Scientist: The target is a phosphoribosyltransferase domain-containing protein from Alistipes sp.

Its sequence is: MGELLGEKLLHCGIYDDVDIIIPVPLHPFKRWKRGYNQAEIIAREVGKVLRKPVNASLLIRKRYTKSQTKKDALQREKNVSGAFRVRFDYLLKGRHVLLIDDVLTTGATLGACALEILSVEGCRVSFATLAFAE

The starting binder is: MKRKLKIKIDGDDKEGKILLEIVKKVVEKVPEIVEEKEDVKLSFVFLILKNGKEYLVTAEYTFEKN

Backbone model:
Amino acid sequence: MGELLGEKLLHCGIYDDVDIIIPVPLHPFKRWKRGYNQAEIIAREVGKVLRKPVNASLLIRKRYTKSQTKKDALQREKNVSGAFRVRFDYLLKGRHVLLIDDVLTTGATLGACALEILSVEGCRVSFATLAFAE
Amino acid sequence: MKRKLKIKIDGDDKEGKILLEIVKKVVEKVPEIVEEKEDVKLSFVFLILKNGKEYLVTAEYTFEKN
């Protein structure tokens, strides 16, 4: 299915200048359910179609500590932007990043990932999602 | 600063209109989070598979700052 997303991106014609493809790190719920990152699988398929490198280690999700209080849970919900971190940011300087996600979620996750990537000097980010909807 | 959203969907049936509204809410959230990065062009592609049909939504934000 990621090949299909890759083909659609090729036909758009505006992603030829993508330098690197990065999957959104695994959502906590999907991590315990599947043990693997579907967005990473899709990203690698897209990378094959676009002939662009994929790096699943540059953007990571910080480990969550489960809150024991209701207040802590509410605070974390409002402050999603702190859930991600760019590793080896020197590798992203000046590059156009394509973020790949596997679900149609709220924009909070995409925004938090993009904020971390855009904190790197000269970075540009685009988004592609392949989702099965019901 | 002004943000201009261009959004398009392939798949204009009733289900596509519902998906377009969902995607619009998703893409509108992103500039609220990354507003610190002025003049950032945001580009989105959503390929959504539902009931055996493909819905392709494309969106672009551009920013104007004076």

Colleague: Every structure and every change in binding here is a prediction, with nothing measured.

Scientist: With the starting binder as our template, what's the likely effect of Val26Ala + Leu47Arg?

Colleague: Likely a large loss in binding. In the template, binder Val26 rests on target Thr106, while binder Leu47 lies among target Leu4, Leu5, Lys8 and Leu130. The variant has no reliable placement, so I can only infer that alanine gives up helix contact and arginine brings an unwelcome charge to a greasy patch beside a lysine.

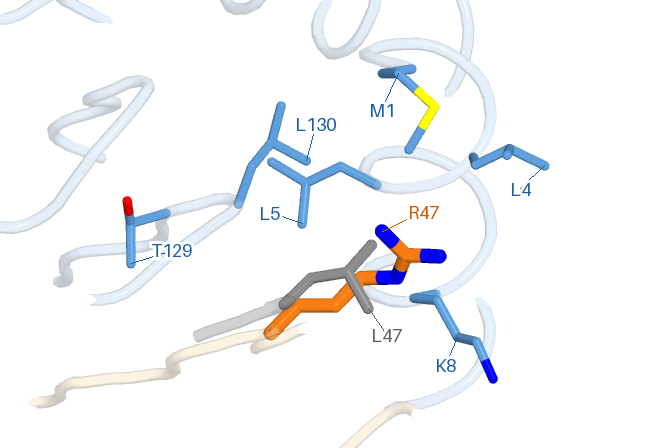
Leu47Arg near target Leu4, Leu5, Lys8 and Leu130, with the old side chain gray, the new one orange and target residues blue. Throughout, dashed lines are the polar contacts of just the one model drawn; only those that persist from model to model count as bonds in the text.

Scientist: Would Leu42Lys + Val45Ala + Ile48Leu make the binder better?

Colleague: Probably not; it looks far worse. All three sit on the binder's second strand, which pairs with a target strand. Binder Leu42 and Ile48 only graze the target, but Val45 meets target Leu9 and Tyr15. Shrinking it may leave a gap, though the variant yields no dependable complex to check.

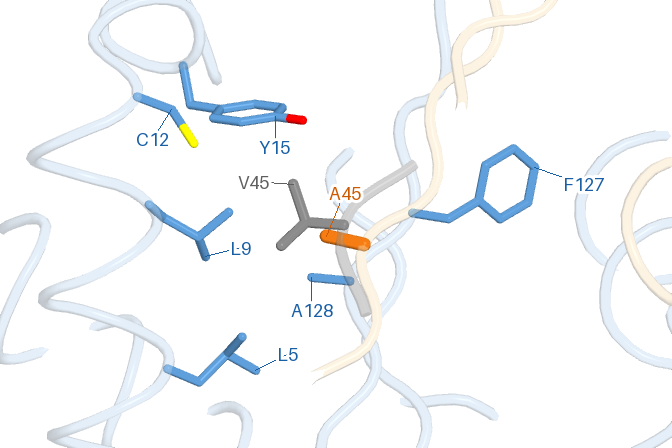
Val45Ala, overlaid on the template's pose, near target Leu9, Cys12 and Tyr15.

Scientist: Does Lys37Phe + Val45Leu leave binding intact?

Colleague: Yes, and it is predicted to improve it, so this becomes the template. In the binder's loop, Phe37 gives up lysine's hydrogen bond to the backbone of target Leu118 but spreads across Leu115, Leu118 and Ser119. Binder Leu45 keeps the strand pairing, reaches target Lys8 and adds a backbone hydrogen bond to target Tyr15, while binder Ser43 trades its bond to that tyrosine for packing. Both substitutions plausibly cover more nonpolar surface, and I can't divide the credit.

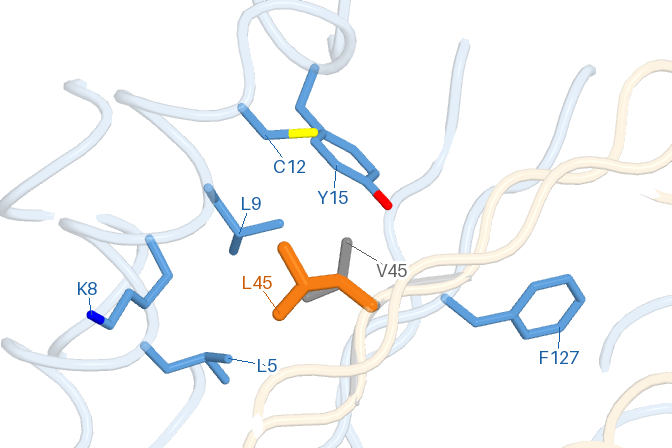
Val45Leu beside target Lys8, Leu9 and Tyr15.

Scientist: How does Lys29Met + Phe46Tyr fare compared with the template?

Colleague: It is predicted to fare far worse. Binder Met29 keeps target Gly107 and adds Ala108, and binder Tyr46 meets target Leu104 and Thr129 just as phenylalanine does. Those contacts don't explain the drop, although burying the new hydroxyl could be costly.

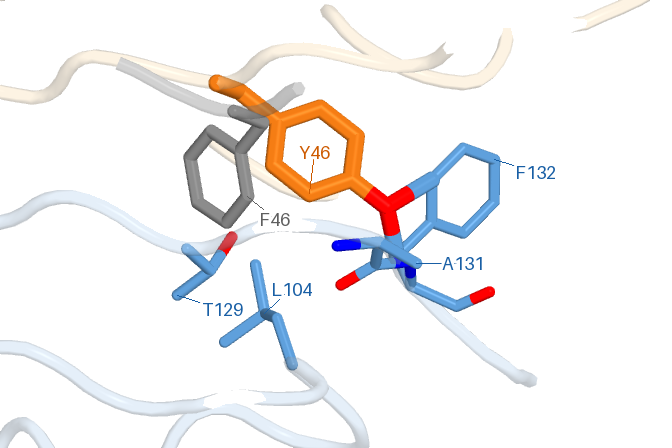
Phe46Tyr beside target Leu104 and Thr129.

Scientist: What's the likely effect of Lys29Ile + Leu47Tyr?

Colleague: Likely no real change, so the template stays. Binder Tyr47 keeps leucine's partners, and Ile29 extends from target Gly107 to Leu110, Gly111 and Phe127. The binder shifts, gaining hydrogen bonds through its Glu28 and Glu32 but losing some packing at its Val30 and Ile33. Those gains and losses may cancel.

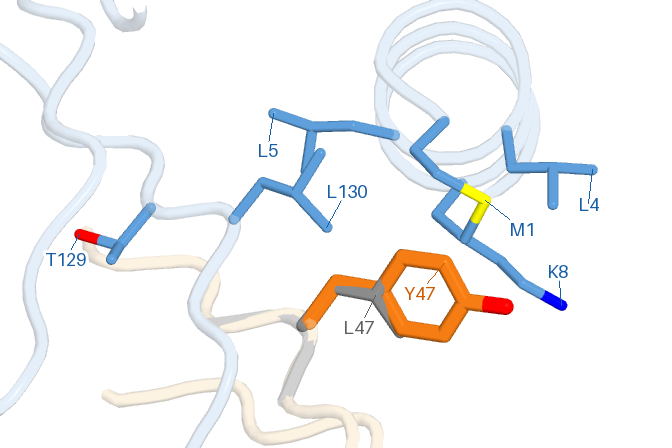
Leu47Tyr among target Leu4, Leu5, Lys8 and Leu130.

Scientist: Would Val30Met + Glu60Trp improve the binder?

Colleague: Probably not; it looks worse. Binder Met30 still meets target Leu110, Gly111 and Phe127, but its helix neighbours Lys29, Ile33 and Val34 lose contacts, as though the longer side chain props the helix away. On the binder's third strand, Trp60 also loses glutamate's contact with target Ile14.

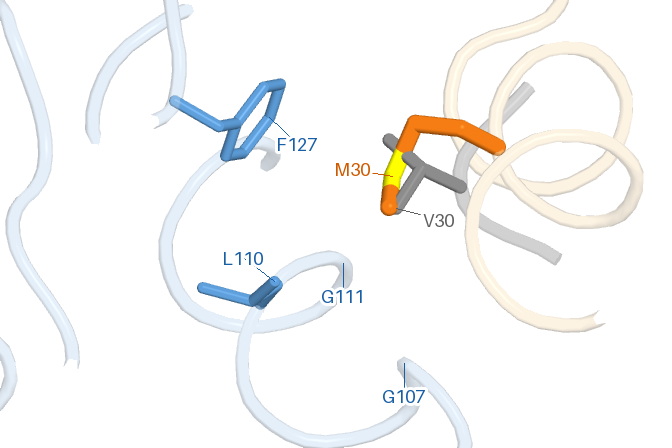
Val30Met facing target Leu110, Gly111 and Phe127.

Scientist: Does Lys29Thr + Ser43Pro + Leu49Phe leave binding intact?

Colleague: No, it is predicted to impair binding severely. In the template, binder Lys29 lies against target Gly107, Ser43 pairs with the backbone of target Phe127, and Leu49 touches target Leu130 and Phe132. The variant can't be placed with confidence, which leaves the responsible substitution unclear.

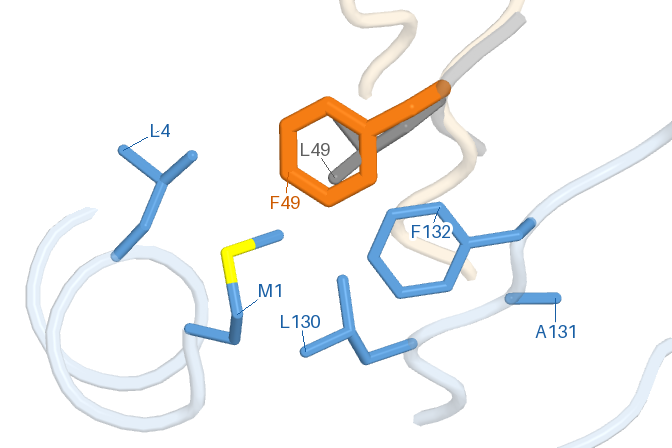
Leu49Phe, overlaid on the template's pose, near target Met1, Leu130 and Phe132.

Scientist: How does Val23Ala + Ser43Pro + Leu49Phe compare with the template?

Colleague: It is expected to fare far worse. Binder Val23 only brushes target Leu104 beforehand, and again there is no trustworthy complex afterwards. This step shares its strand substitutions with the previous one, but each also alters the helix, so neither isolates the pair.

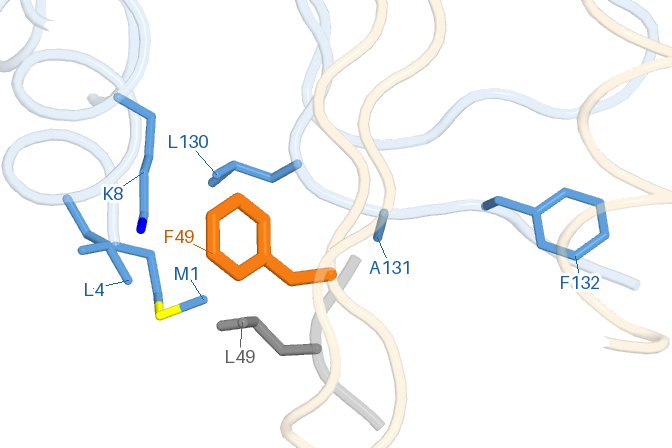
Leu49Phe near target Met1, Leu4, Leu130 and Phe132.

Scientist: What should we expect from Val30Ile + Glu36Met + Glu54Asn?

Colleague: Likely a loss in binding. Binder Ile30 adds target Gly107 to valine's contacts, and position 36 still just skims target Leu115. Binder Asn54, however, loses glutamate's salt bridge to target Lys8. That missing charge pair is a plausible cause, as is extra bulk at position 30.

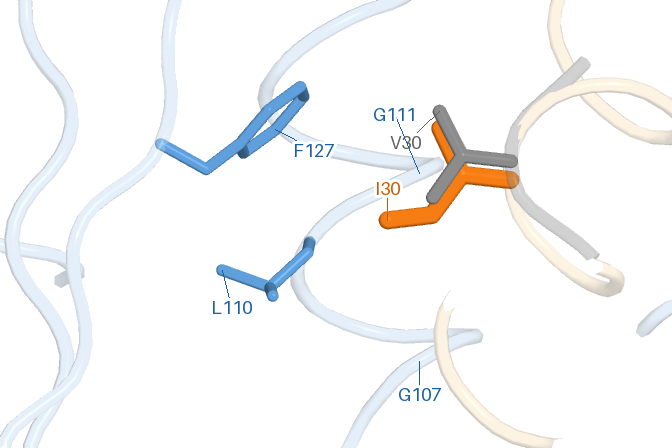
Val30Ile facing target Gly107, Leu110, Gly111 and Phe127.

Scientist: Would Phe44Ile + Lys50Asp + Glu60Leu make the binder better?

Colleague: Probably not; it looks much worse. The template's Phe44 sits on target Phe127, its Lys50 on target Ala133 and its Glu60 on target Ile14. Without a credible pose for the variant, I can only suspect the lost aromatic contact, or an acid placed near target Glu134.

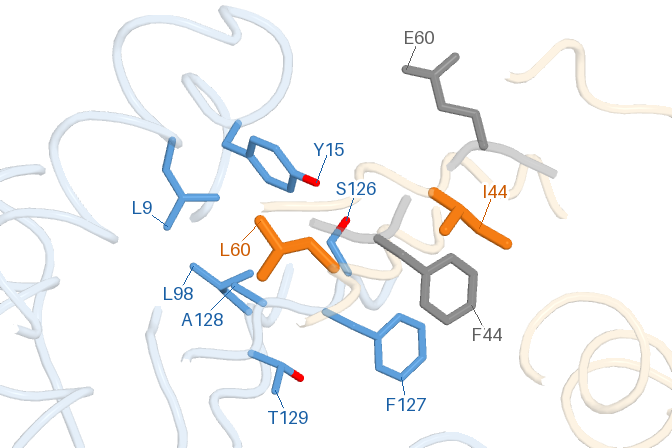
Phe44Ile + Glu60Leu, overlaid on the template's pose, near target Tyr15 and Phe127.

Scientist: Does binding hold up with Ile22Leu + Leu45Lys + Glu60Arg?

Colleague: No, predicted binding falls sharply. The template's Ile22 touches target Leu104, its Glu60 target Ile14, and its Leu45 target Lys8, Leu9 and Tyr15. The new arrangement is uncertain, but lysine at 45 would put a positive charge in a largely nonpolar site already bordered by one.

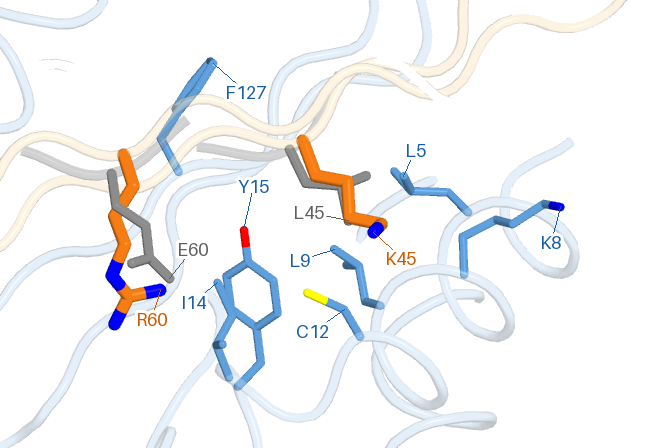
Leu45Lys + Glu60Arg near target Lys8, Leu9, Ile14 and Tyr15.

Scientist: How does Ile22Arg + Ser43Pro + Leu49Phe fare relative to the template?

Colleague: It is predicted to fare better, and all three carry forward. Binder Arg22 still lies against target Leu104 and now hydrogen-bonds to its backbone. Binder Pro43 adds target Ser126 and keeps the backbone bond to Phe127, which proline can accept through its carbonyl. Binder Phe49 reaches beyond target Leu130 and Phe132 to Met1 and Leu4. The same strand pair does badly alongside Lys29Thr or Val23Ala, so the accompanying helix substitution seems to matter, perhaps because arginine helps anchor that helix.

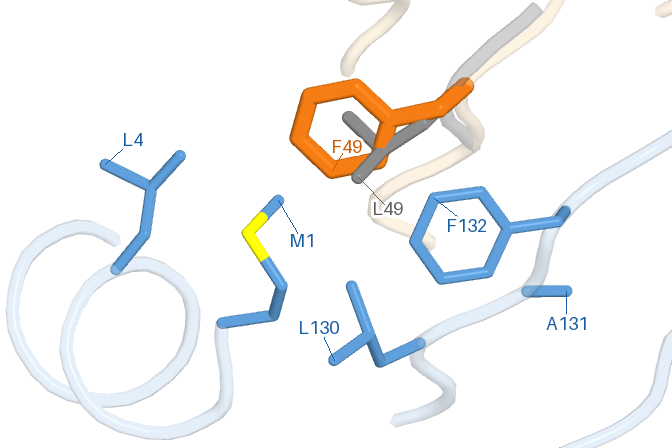
Leu49Phe among target Met1, Leu4, Leu130 and Phe132.

Scientist: What's the likely effect of Arg22Gly + Phe44His + Lys50Met?

Colleague: Likely a large loss in binding. Glycine removes the side chain holding target Leu104, histidine offers target Phe127 a smaller, more polar ring, and methionine replaces a lysine bonded to the backbone of target Glu134. Any of these could hurt, and no reliable structure emerges to distinguish them.

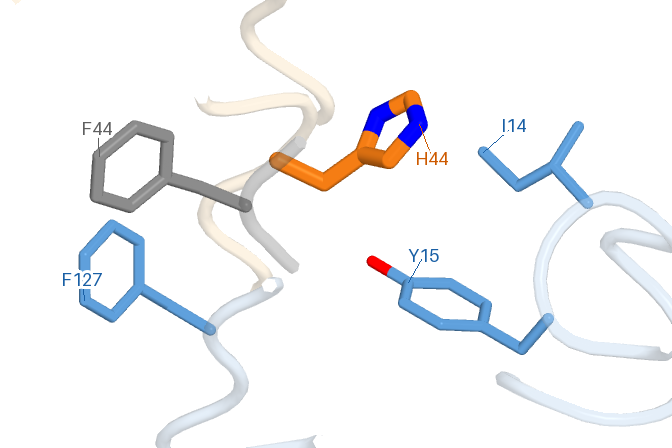
Phe44His near target Ile14, Tyr15 and Phe127.

Scientist: Would Leu42Ile + Phe44Ile + Leu45Gln be an improvement?

Colleague: Probably not; it looks far worse. Binder Leu42 and Phe44 both press on target Phe127 in the template, and the variant's position is unresolved. Isoleucines may fit that ring poorly, while glutamine puts a polar amide where leucine covers target Leu9 and Tyr15.

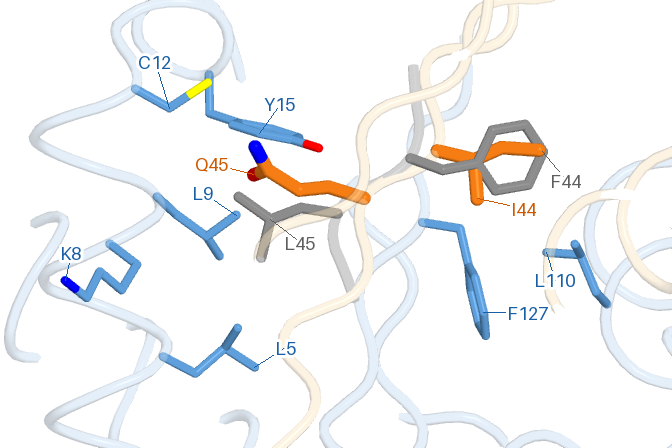
Phe44Ile + Leu45Gln near target Leu9, Tyr15 and Phe127.

Scientist: Does Asp10Asn + Lys25Arg + Ile33Ser leave binding intact?

Colleague: Yes, and predicted binding improves, making this the template. Binder Ser33 keeps target Gly111 but gives up isoleucine's contacts with Ala108 and Leu115. Binder position 10 has no lasting contact either way, and Arg25 loses lysine's faint touch on target Thr106. The contacts don't account for this gain.

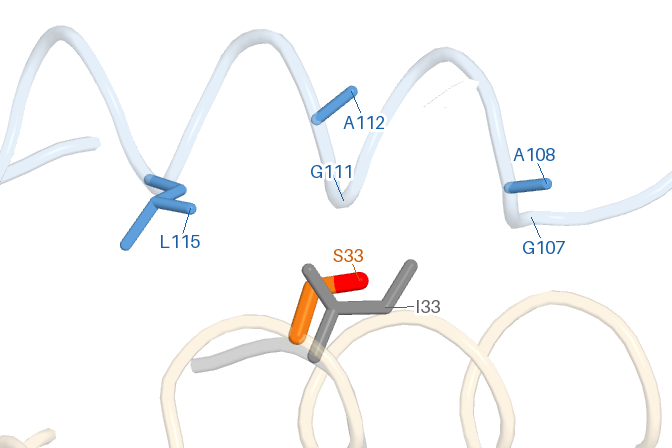
Ile33Ser facing target Ala108, Gly111 and Leu115.

Scientist: Briefly, how does Pro31Gly + Glu36Gln compare with the template?

Colleague: It is computed to fare better, and both substitutions are kept. Binder position 31 makes no stable target contact before or after, Gln36 skims target Leu115 as glutamate does, and binder Phe49 loses target Leu4. Nothing there explains the improvement. Removing a proline from the helix might ease strain, but that is conjecture.

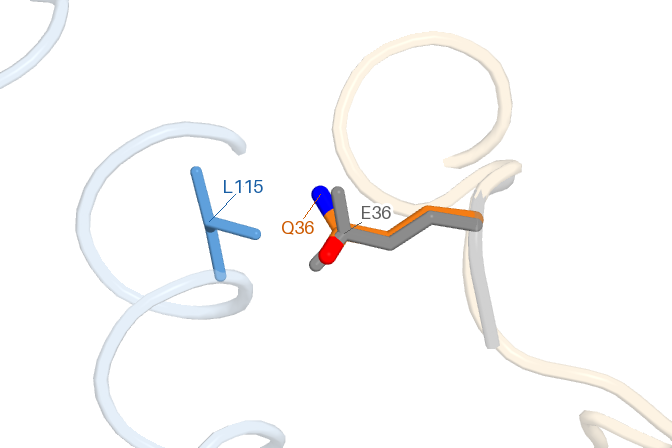
Glu36Gln beside target Leu115.

Scientist: What's the likely effect of Phe44Trp + Leu47Phe?

Colleague: Likely a loss in binding. Binder Trp44 keeps target Phe127 and gains Leu110 and a hydrogen bond to Thr129, but binder Phe47 loses target Leu130. Elsewhere, binder Val30 gains target Gly107, while binder Val23 and Pro43 come off target Leu104 and Tyr15, respectively. The larger rings may disturb the surrounding fit.

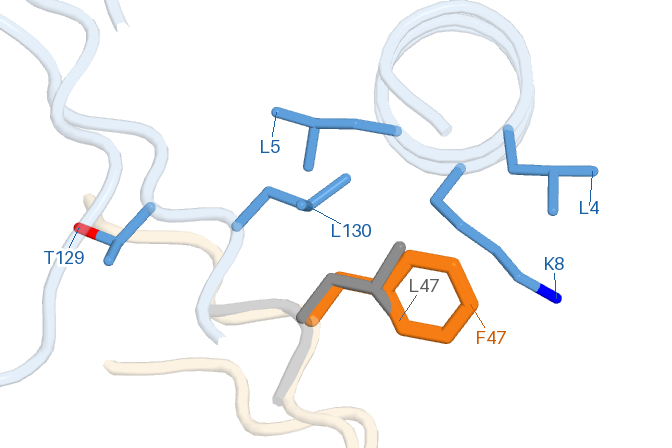
Leu47Phe near target Leu4, Leu5, Lys8 and Leu130.

Scientist: Would Leu42Ala + Phe44Tyr + Leu47Lys make the binder better?

Colleague: Probably not; it looks far worse. No convincing complex is predicted. The first two substitutions alter side chains resting on target Phe127, and the third puts a charge where leucine meets target Leu4, Leu5 and Leu130. That echoes the step with Leu47Arg, though neither tests the charge alone.

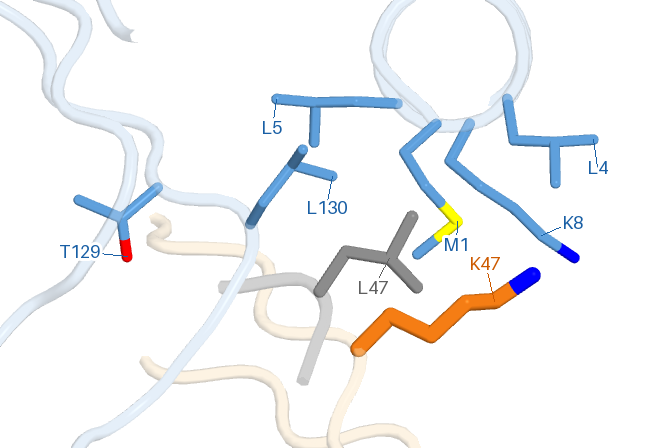
Leu47Lys near target Leu4, Leu5, Lys8 and Leu130.

Scientist: Does Val23Ala + Ser33Thr + Asn51Gly leave binding intact?

Colleague: Yes, predicted binding is essentially untouched, and the template stays. Binder Thr33 meets target Gly111 as serine does, Ala23 nearly leaves target Leu104, and Gly51 loses a backbone hydrogen bond to target Glu134. Binder Val26 also leaves target Thr106. New packing of binder Gln36 on target Leu115 and binder Phe49 on target Leu4 may compensate.

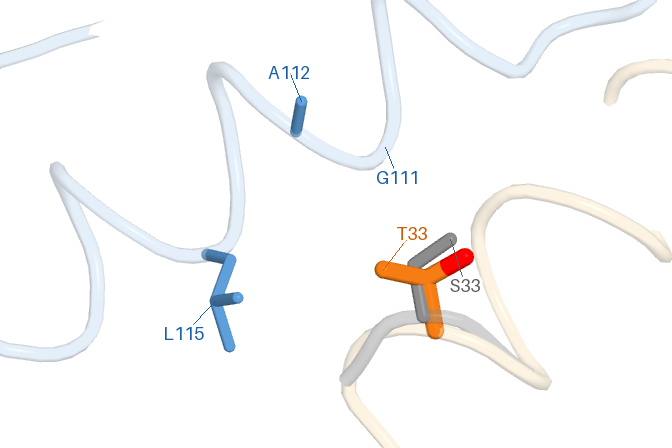
Ser33Thr facing target Gly111, Ala112 and Leu115.

Scientist: Which design comes out best overall?

Colleague: The one carrying Asp10Asn + Ile22Arg + Lys25Arg + Pro31Gly + Ile33Ser + Glu36Gln + Lys37Phe + Ser43Pro + Val45Leu + Leu49Phe. It is predicted to be far better than the starting binder, with a confidently modelled interface.

Its sequence is: MKRKLKIKINGDDKEGKILLERVKRVVEKVGESVEQFEDVKLPFLFLIFKNGKEYLVTAEYTFEKN

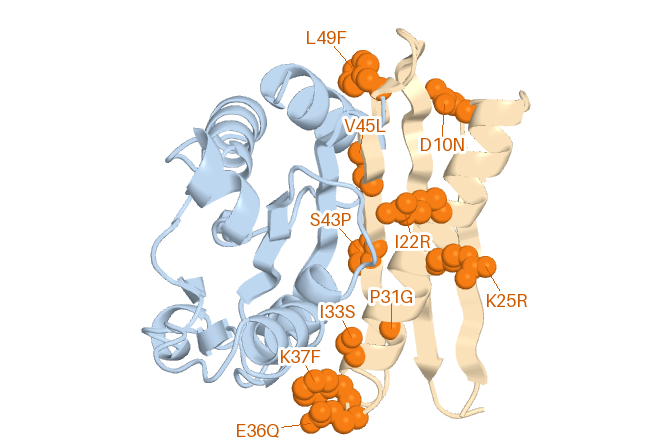
The whole final complex, with the target pale blue, the binder pale orange and side chains that differ from the start as orange spheres.

Scientist: So what does this target want from a binder?

Colleague: The predictions favor a strand whose backbone pairs with the target from Phe127 to Ala133, carrying mostly nonpolar side chains. On one face, binder Pro43 meets target Tyr15 and Ser126, Leu45 covers target Leu9 and Tyr15, Leu47 fits among target Leu4, Leu5 and Leu130, and Phe49 reaches target Met1 and Phe132. On the other, binder Leu42 and Phe44 meet target Phe127, and Phe46 meets target Leu104.

Alongside, they favor a helix with compact valines at 26, 30 and 34, and serine or threonine suffices at 33, opposite target Gly111. Around the edge, binder Arg22 bonds to the backbone of target Leu104, Phe37 covers target Leu115 and Leu118, and Glu54 pairs with target Lys8.

Designs fare worse when they include charge at binder position 45 or 47, alanine or glutamine at 45, replacements for Phe44, tyrosine at 46, more bulk at 30 or loss of the acid at 54. Every step combines substitutions, so these preferences are inferred, and Pro43 with Phe49 is favored only in designs that also have Arg22.